Engineer: The target is a MoaD/ThiS family protein from Flexistipes: MIKVKIYGILRGYTGAAGLDLKNGITAAEIKSRLFGDKLDHSYIKVLLNGEHVDDKTVLADTSVSLFYIGGGGYPGG

The starting antibody Fv, numbered sequentially along each chain, is: VH: QVQLKESGPGLVAPSQSLSITCTVSGLSLTNSAVNWVRQPPGKGLEWLGMITDDGKTNYNSTLKSRLSISKDNSKSQIFLKMNSLQTIDDARYYCVRVDFDSSLSYYWGQGTLVTVSA VL: QAVVTQESALTTSPGETVTLTCRSSTGAVAKRHQVNWVQEKPDHLFTGLIGADDVRMPGVPARFSGSLIGDKAALTITGAQTEDEAIYFCALETIRHTVFGGGTKLTVL

In silico complex, binder last:
Amino acid sequence: MIKVKIYGILRGYTGAAGLDLKNGITAAEIKSRLFGDKLDHSYIKVLLNGEHVDDKTVLADTSVSLFYIGGGGYPGG
Amino acid sequence: QVQLKESGPGLVAPSQSLSITCTVSGLSLTNSAVNWVRQPPGKGLEWLGMITDDGKTNYNSTLKSRLSISKDNSKSQIFLKMNSLQTIDDARYYCVRVDFDSSLSYYWGQGTLVTVSA
Amino acid sequence: QAVVTQESALTTSPGETVTLTCRSSTGAVAKRHQVNWVQEKPDHLFTGLIGADDVRMPGVPARFSGSLIGDKAALTITGAQTEDEAIYFCALETIRHTVFGGGTKLTVL
Repeated sequence: MIKVKIYGILRGYTGAAGLDLKNGITAAEIKSRLFGDKLDHSYIKVLLNGEHVDDKTVLADTSVSLFYIGGGGYPGG
Repeated sequence: QVQLKESGPGLVAPSQSLSITCTVSGLSLTNSAVNWVRQPPGKGLEWLGMITDDGKTNYNSTLKSRLSISKDNSKSQIFLKMNSLQTIDDARYYCVRVDFDSSLSYYWGQGTLVTVSA
Repeated sequence: QAVVTQESALTTSPGETVTLTCRSSTGAVAKRHQVNWVQEKPDHLFTGLIGADDVRMPGVPARFSGSLIGDKAALTITGAQTEDEAIYFCALETIRHTVFGGGTKLTVL
């Protein structure tokens, strides 16, 4: 299983701070399943072990954290 | 440790352009976003805009027509350009880095003071 | 444009728990915003404390915590220290923009 931890503004779109997904999907597929077309996915950062991974990364038996970095919030915009 | 340093002109004549360079040491610009924030003397903070790791920009809508943010990853530099300065643009200008490759770390520069006068 | 409201000033004593709040004129913080907290000390020293509502930045003391309470965001200092005397800004980030609150001057006596 992939354990997905959801942070900040993204929780308002999912309604949950966490959920589990099946193995063998990409970071892009996680974004598509959770957010559809409600957000520009390029602003959604998927972190594996504290490192940002690209959309093509295939995930299995791991935990990822999702952050939104695009509204310009200080200190992060 | 990560350090951010803003370098700007100090004094700018009215109606002229401002250029500020933010230089980052200790980390590359990959997997980071950088924001520009200003604080007018004796006032609160105002967000100006940001640039993402892939080069997308978002701007404060009230200032968007006068702002440009760009970067040079090879030099670890982020640039702010603002046109048509007036005295209302007097402020300390800060770059603020979000590093999302290290558990979401935030870094502030020390700021550079910009004064608009003849 | 949203207005972000913070207490203008608060006073506390060493060892006390104090809570600073941050709210938006455009609605409940939890559904449409994420909140960052920053500390300003003399001279113009800004330190990020909290991002993404409740994520404490590396090196920030454990006495600082962020949360969402009702329609507001909160920064709680559990066991305030004299060095916590500072101005605290919240920033409410939407998907496109960020708006700062006016800042809270915290005095620790």

Analyst: All structures and binding outcomes here are predicted, not measured.

Engineer: What happens with light E93→Y and T94→S, in CDR-L3?

Analyst: Predicted affinity is much lower. Light E93 lies against target G71 and hydrogen-bonds to its backbone, whereas tyrosine only grazes the area. Light 94 makes little contact either way, and light Q34 loses its hold on target I9. Neither substitution can be blamed individually.

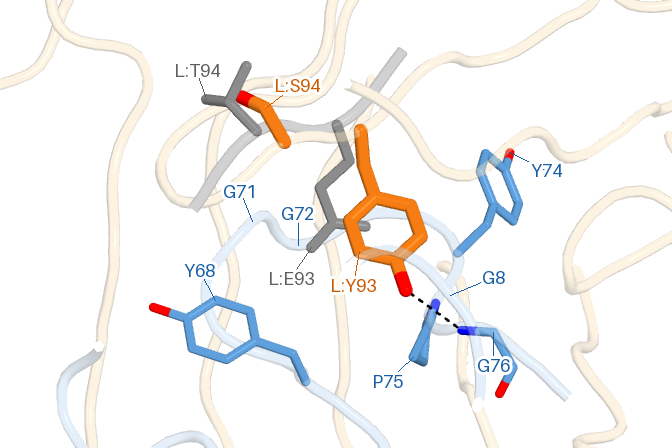
Light E93→Y and T94→S near target Y68, G71 and G72, with old side chains gray, new ones orange and target residues blue. In every panel, a dashed line is a polar contact in that particular model; the text follows the consensus of the predictions, so the two can differ.

Engineer: And heavy K56→D, in CDR-H2?

Analyst: The predicted effect is negative. Lysine forms a salt bridge with target D40, hydrogen-bonds to target S42 and rests against target Y43. Aspartate gives up all of that and sits close to D40, so repulsion probably adds to the cost.

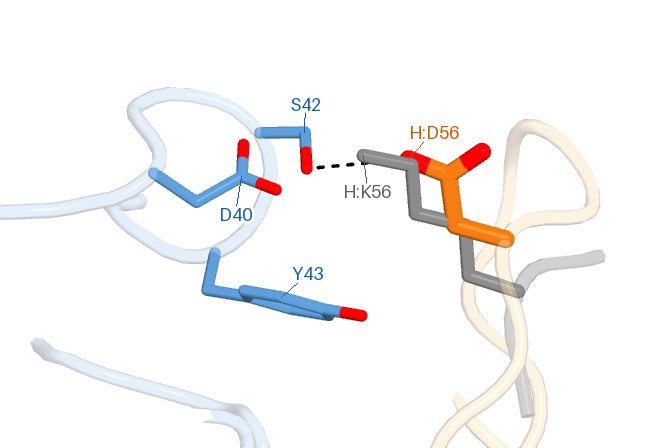
Heavy K56→D with target D40, S42 and Y43.

Engineer: How does heavy L104→N fare, in CDR-H3?

Analyst: It lowers predicted affinity. Leucine covers target F67 and I69, but asparagine only brushes target G76 and G77, and the antibody shifts. A short, polar side chain seems poorly suited to that hydrophobic patch.

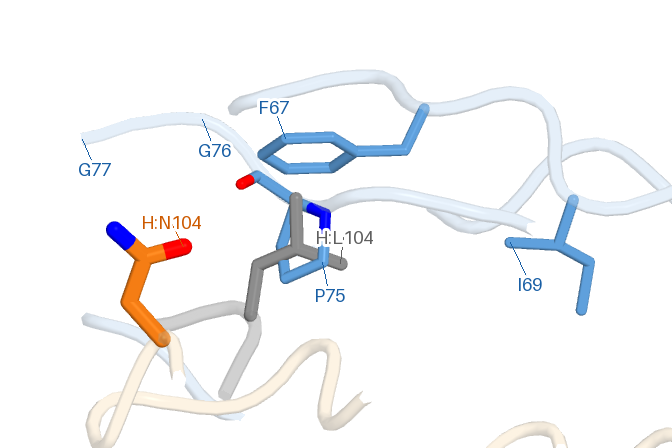
Heavy L104→N with target F67, I69, G76 and G77.

Engineer: What about heavy D101→E in CDR-H3 with light D54→P in CDR-L2?

Analyst: The predicted effect is strongly negative. Heavy 101 loses its hydrogen bond to the backbone of target H52, proline cannot keep light D54's salt bridge with target R11, and the antibody sits differently. Either loss could matter. The starting antibody remains the best design so far.

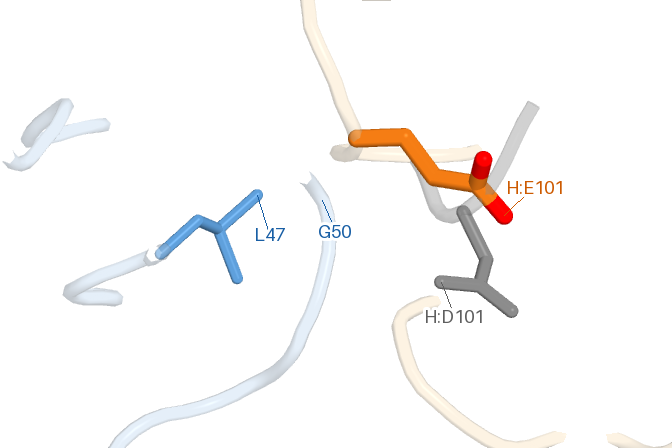
Heavy D101→E near target L47 and G50, with the old binder laid onto the new pose.

Engineer: What does heavy S103→I do in CDR-H3?

Analyst: Predicted affinity is higher. Serine scarcely reaches target L47 and G50, while isoleucine settles against target Y7 and F67. Covering those aromatic rings probably outweighs the losses elsewhere, including light E93's hydrogen bond to target G71. This mutant becomes the best design so far.

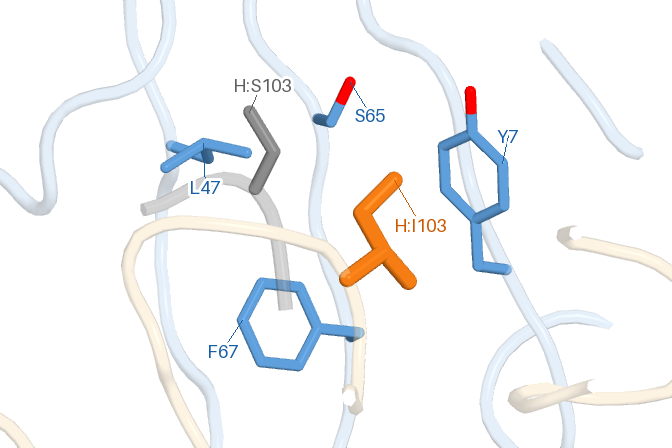
Heavy S103→I near target Y7, L47 and F67, with the old binder laid onto the new pose.

Engineer: Building on that, what about heavy I103→V with light Q34→I, in CDR-L1?

Analyst: Predicted affinity is far lower. Beforehand, heavy I103 covers target Y7 and F67, while light Q34 lies against target G8 and I9 and hydrogen-bonds to the target backbone at I9 and Y68. The mutant cannot be placed reliably on the target, so its contacts offer no explanation.

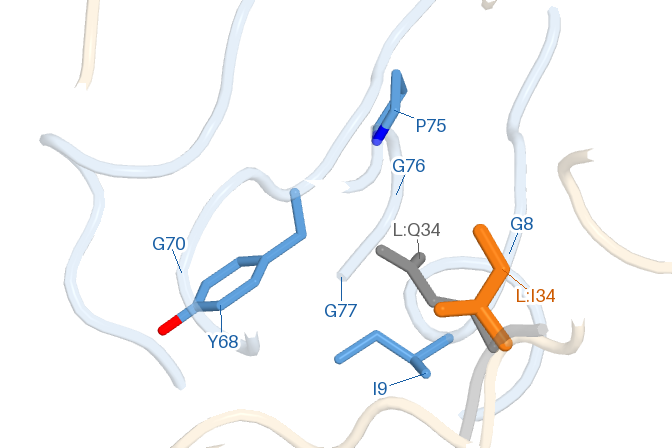
Light Q34→I with target G8, I9 and Y68.

Engineer: And heavy F100→L with heavy L104→F, both in CDR-H3?

Analyst: Together they have a negative predicted effect. Leucine at heavy 100 still meets target K45, H52 and I69 but loses F67. Phenylalanine at heavy 104 keeps target F67 and trades I69 for Y68. Heavy N31's hydrogen bond to target H52 also goes. Both positions stay hydrophobic, which suggests that shape matters too.

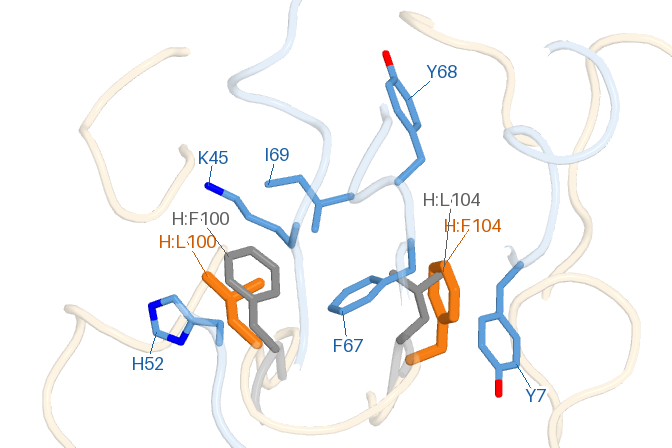
Heavy F100→L and L104→F with target K45, H52, F67, Y68 and I69.

Engineer: What about heavy F100→G alone?

Analyst: Predicted affinity is lower. The ring spans target K45, H52, F67 and I69, and glycine leaves only faint contact. Neighbouring heavy D101 also loses its hydrogen bond to target H52. This surface appears to need a bulky side chain to cover it.

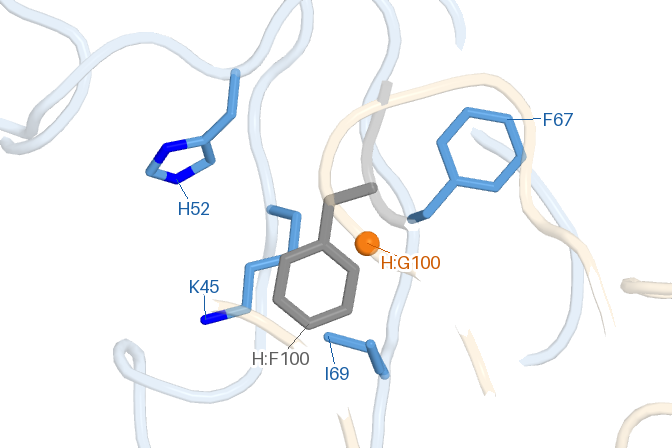
Heavy F100→G with target K45, H52, F67 and I69.

Engineer: And light Q34→I by itself?

Analyst: The predicted effect is strongly negative, again with no reliable placement, so this substitution does the damage even without heavy I103→V. Isoleucine's side chain cannot replace glutamine's hydrogen bonds to the target backbone at I9 and Y68, which probably anchor the light chain.

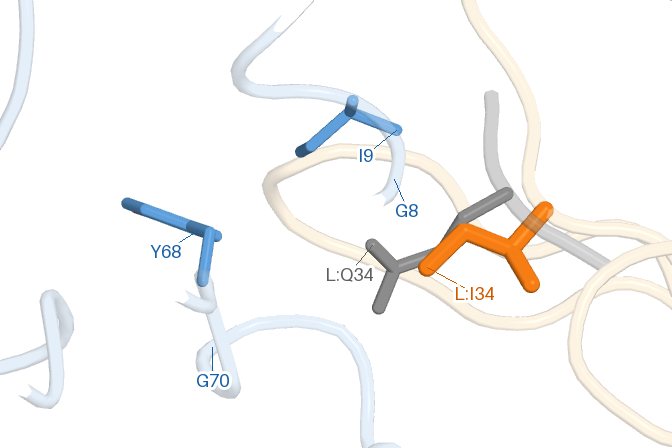
Light Q34→I with target G8, I9, Y68 and G70.

Engineer: How do heavy D101→E and L104→Y fare together?

Analyst: This mutant has lower predicted affinity. The longer glutamate misses aspartate's hydrogen bond to target H52. Tyrosine keeps target F67 but not I69, and heavy I103 comes away from target Y7 and F67. The larger residues may disturb the loop's fit, though their shares cannot be separated.

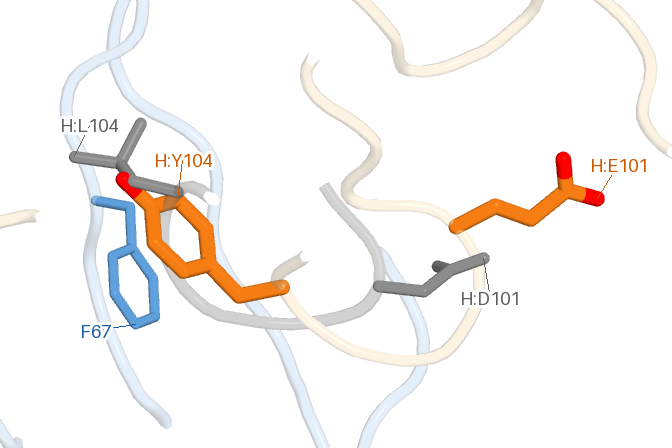
Heavy L104→Y and D101→E with target F67, the old binder laid onto the new pose.

Engineer: What about light K31→D in CDR-L1 with light H97→Q in CDR-L3?

Analyst: The predicted effect is positive, and both join heavy I103 in the best design so far. The contacts do not explain it. Before and after, light 31 has no stable target contact and light 97 only skims target G71. Neither substitution can be credited alone.

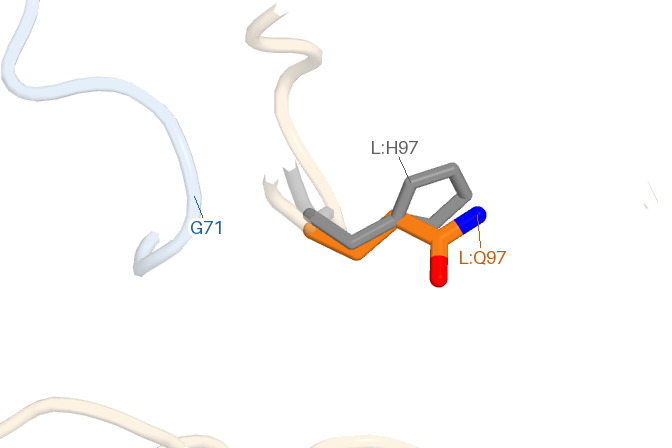
Light H97→Q with target G71.

Engineer: And light H33→Y, in CDR-L1?

Analyst: Predicted affinity is lower. Histidine grazes target G8 and I9, and tyrosine grazes only I9. Light D31 gains contact with target G12, and light I95 with target L39, so the cause of the decline is unclear.

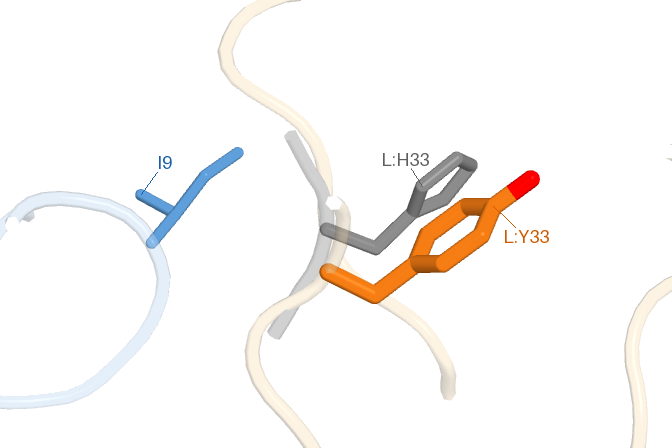
Light H33→Y with target I9.

Engineer: What does heavy L104→K do?

Analyst: It gives higher predicted affinity and is carried forward. Lysine keeps leucine's contacts with target F67 and I69 and adds Y68. Its long, flexible hydrocarbon stem may follow this patch better than a short amide or a rigid ring; no salt bridge appears. Heavy M50 also gains target Y43 and I69, and light R32 gains target I9, although CDR-L3 loses contacts at target G70 and G71.

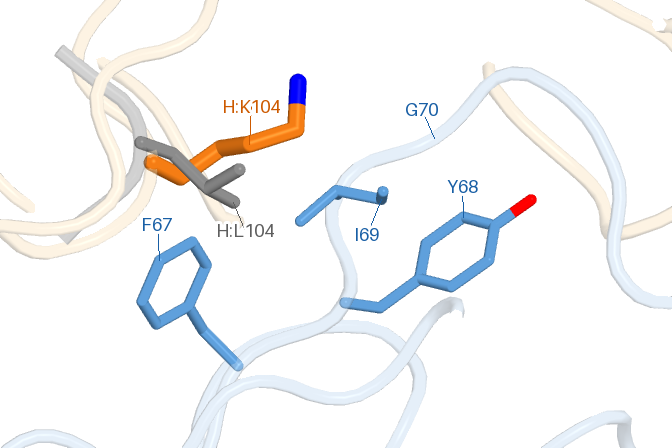
Heavy L104→K with target F67, Y68, I69 and G70.

Engineer: And light M57→Q, in CDR-L2?

Analyst: Predicted affinity is essentially unchanged. Neither residue has a lasting contact with the target, and heavy M50 loses target Y43 at no evident cost. The best design so far keeps its methionine.

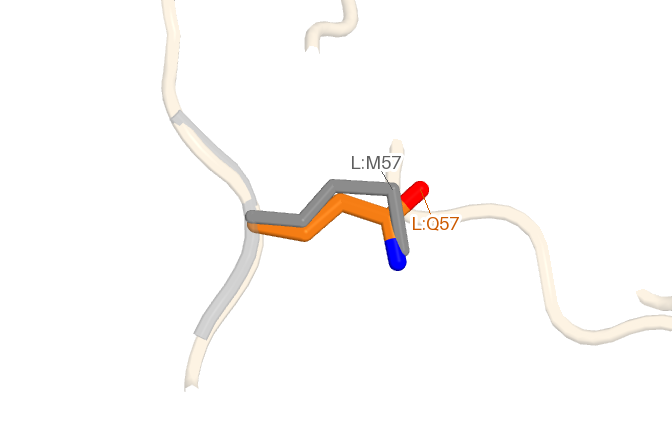
Light M57→Q, with no target residue close enough to be drawn.

Engineer: What does light H33→Y do now that heavy K104 is present?

Analyst: Here the predicted effect is strongly negative. Both rings only brush target I9. Light R32 loses its contact with I9 and its hydrogen bond to target G12, and heavy M50 loses target Y43, while CDR-H3 gains contacts at target F67 and Y68. These mixed changes leave the cause open.

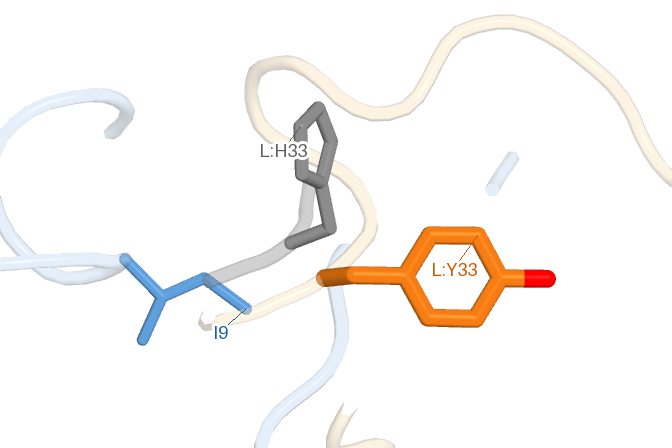
Light H33→Y beside target I9.

Engineer: What about heavy D101→N?

Analyst: The predicted effect is neutral, and the substitution is not kept. Asparagine is close to aspartate in size and makes a hydrogen bond to the backbone of target H52 just as aspartate does, so the negative charge seems dispensable. Light I95 gains a backbone hydrogen bond with target Y74 without evident benefit.

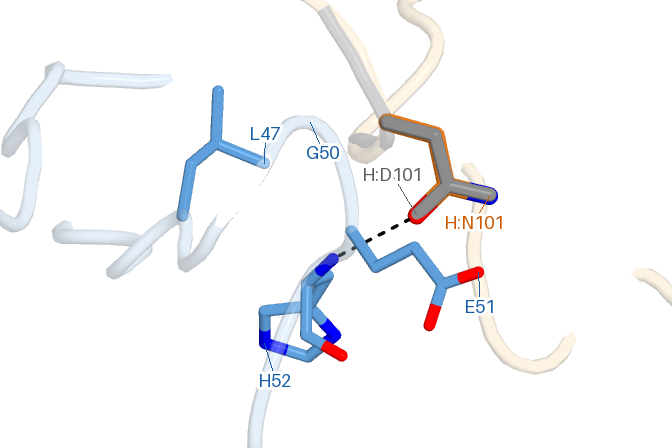
Heavy D101→N with target L47, G50, E51 and H52.

Engineer: And heavy D101→N with light T94→D?

Analyst: Predicted affinity stays about level, so neither is kept. Heavy 101 still bonds to target H52. Light 94 bonds to target Y68 through its own backbone, which may be why it tolerates aspartate. Light R32 and heavy M50 lose the same contacts as in the last light H33→Y mutant, so those losses alone are unlikely to explain that result.

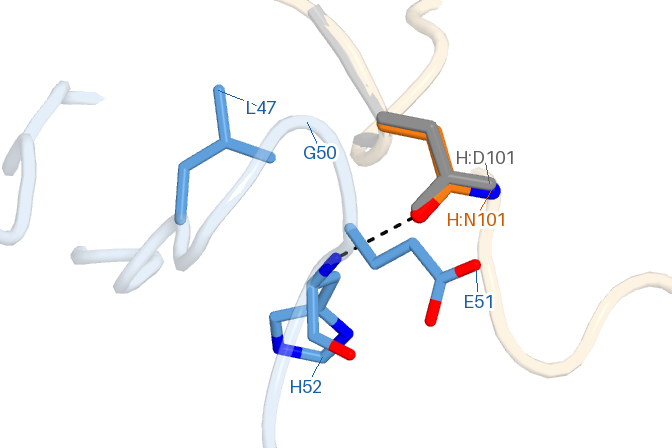
Heavy D101→N beside target L47, G50, E51 and H52.

Engineer: How about heavy D101→N with light H33→Y?

Analyst: Predicted affinity is much lower. Heavy 101 keeps its bond to target H52, and light 33 still only grazes target I9. Heavy M50 loses target Y43 and G71, and heavy K104 trades its packing against target Y68 for a backbone hydrogen bond. The single mutants point to tyrosine as the likely cause, by a mechanism that remains unclear.

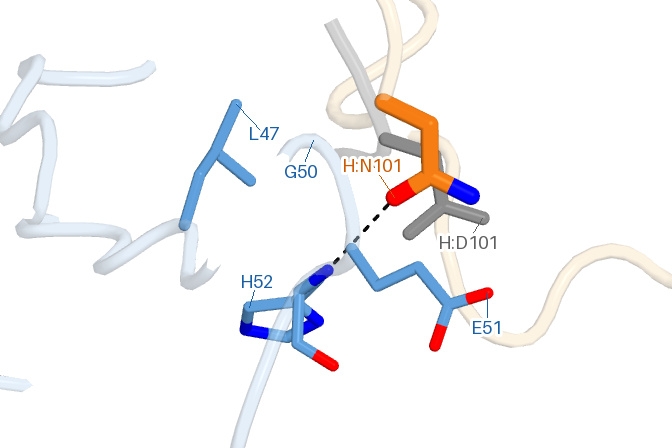
Heavy D101→N near target L47, G50, E51 and H52.

Engineer: Which design is best overall?

Analyst: The one carrying heavy S103→I and L104→K with light K31→D and H97→Q. Its predicted affinity is far higher than the starting antibody's, and its interface is modelled with confidence. Its sequence is: VH: QVQLKESGPGLVAPSQSLSITCTVSGLSLTNSAVNWVRQPPGKGLEWLGMITDDGKTNYNSTLKSRLSISKDNSKSQIFLKMNSLQTIDDARYYCVRVDFDSIKSYYWGQGTLVTVSA VL: QAVVTQESALTTSPGETVTLTCRSSTGAVADRHQVNWVQEKPDHLFTGLIGADDVRMPGVPARFSGSLIGDKAALTITGAQTEDEAIYFCALETIRQTVFGGGTKLTVL

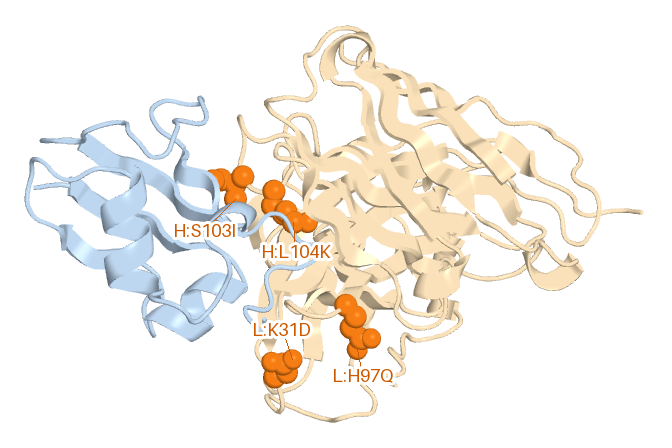
The whole final complex, with the target pale blue, the binder pale orange and side chains that differ from the start as orange spheres.

Engineer: So what does this target want from a binder?

Analyst: The predictions favor a CDR-H3 that covers the hydrophobic strand surface of target Y7, L47, F67 and I69. That means a bulky phenylalanine at heavy 100, isoleucine at heavy 103 and a long, flexible lysine at heavy 104.

Around that patch they favor polar partners: above all glutamine at light 34 for the target backbone at I9 and Y68, then lysine at heavy 56 facing target D40, and aspartate or asparagine at heavy 101 for the backbone of target H52. The best design also keeps salt bridges from heavy D53 to target K45 and light D54 to target R11, though neither is tested alone. Light D31 and Q97 are favored as a pair.

The predictions argue against isoleucine at light 34, tyrosine at light 33, aspartate at heavy 56, glycine at heavy 100 and asparagine at heavy 104. Aromatic rings at heavy 104 or light 93, glutamate at heavy 101 and proline at light 54 also look unfavorable, but that evidence comes only from paired substitutions.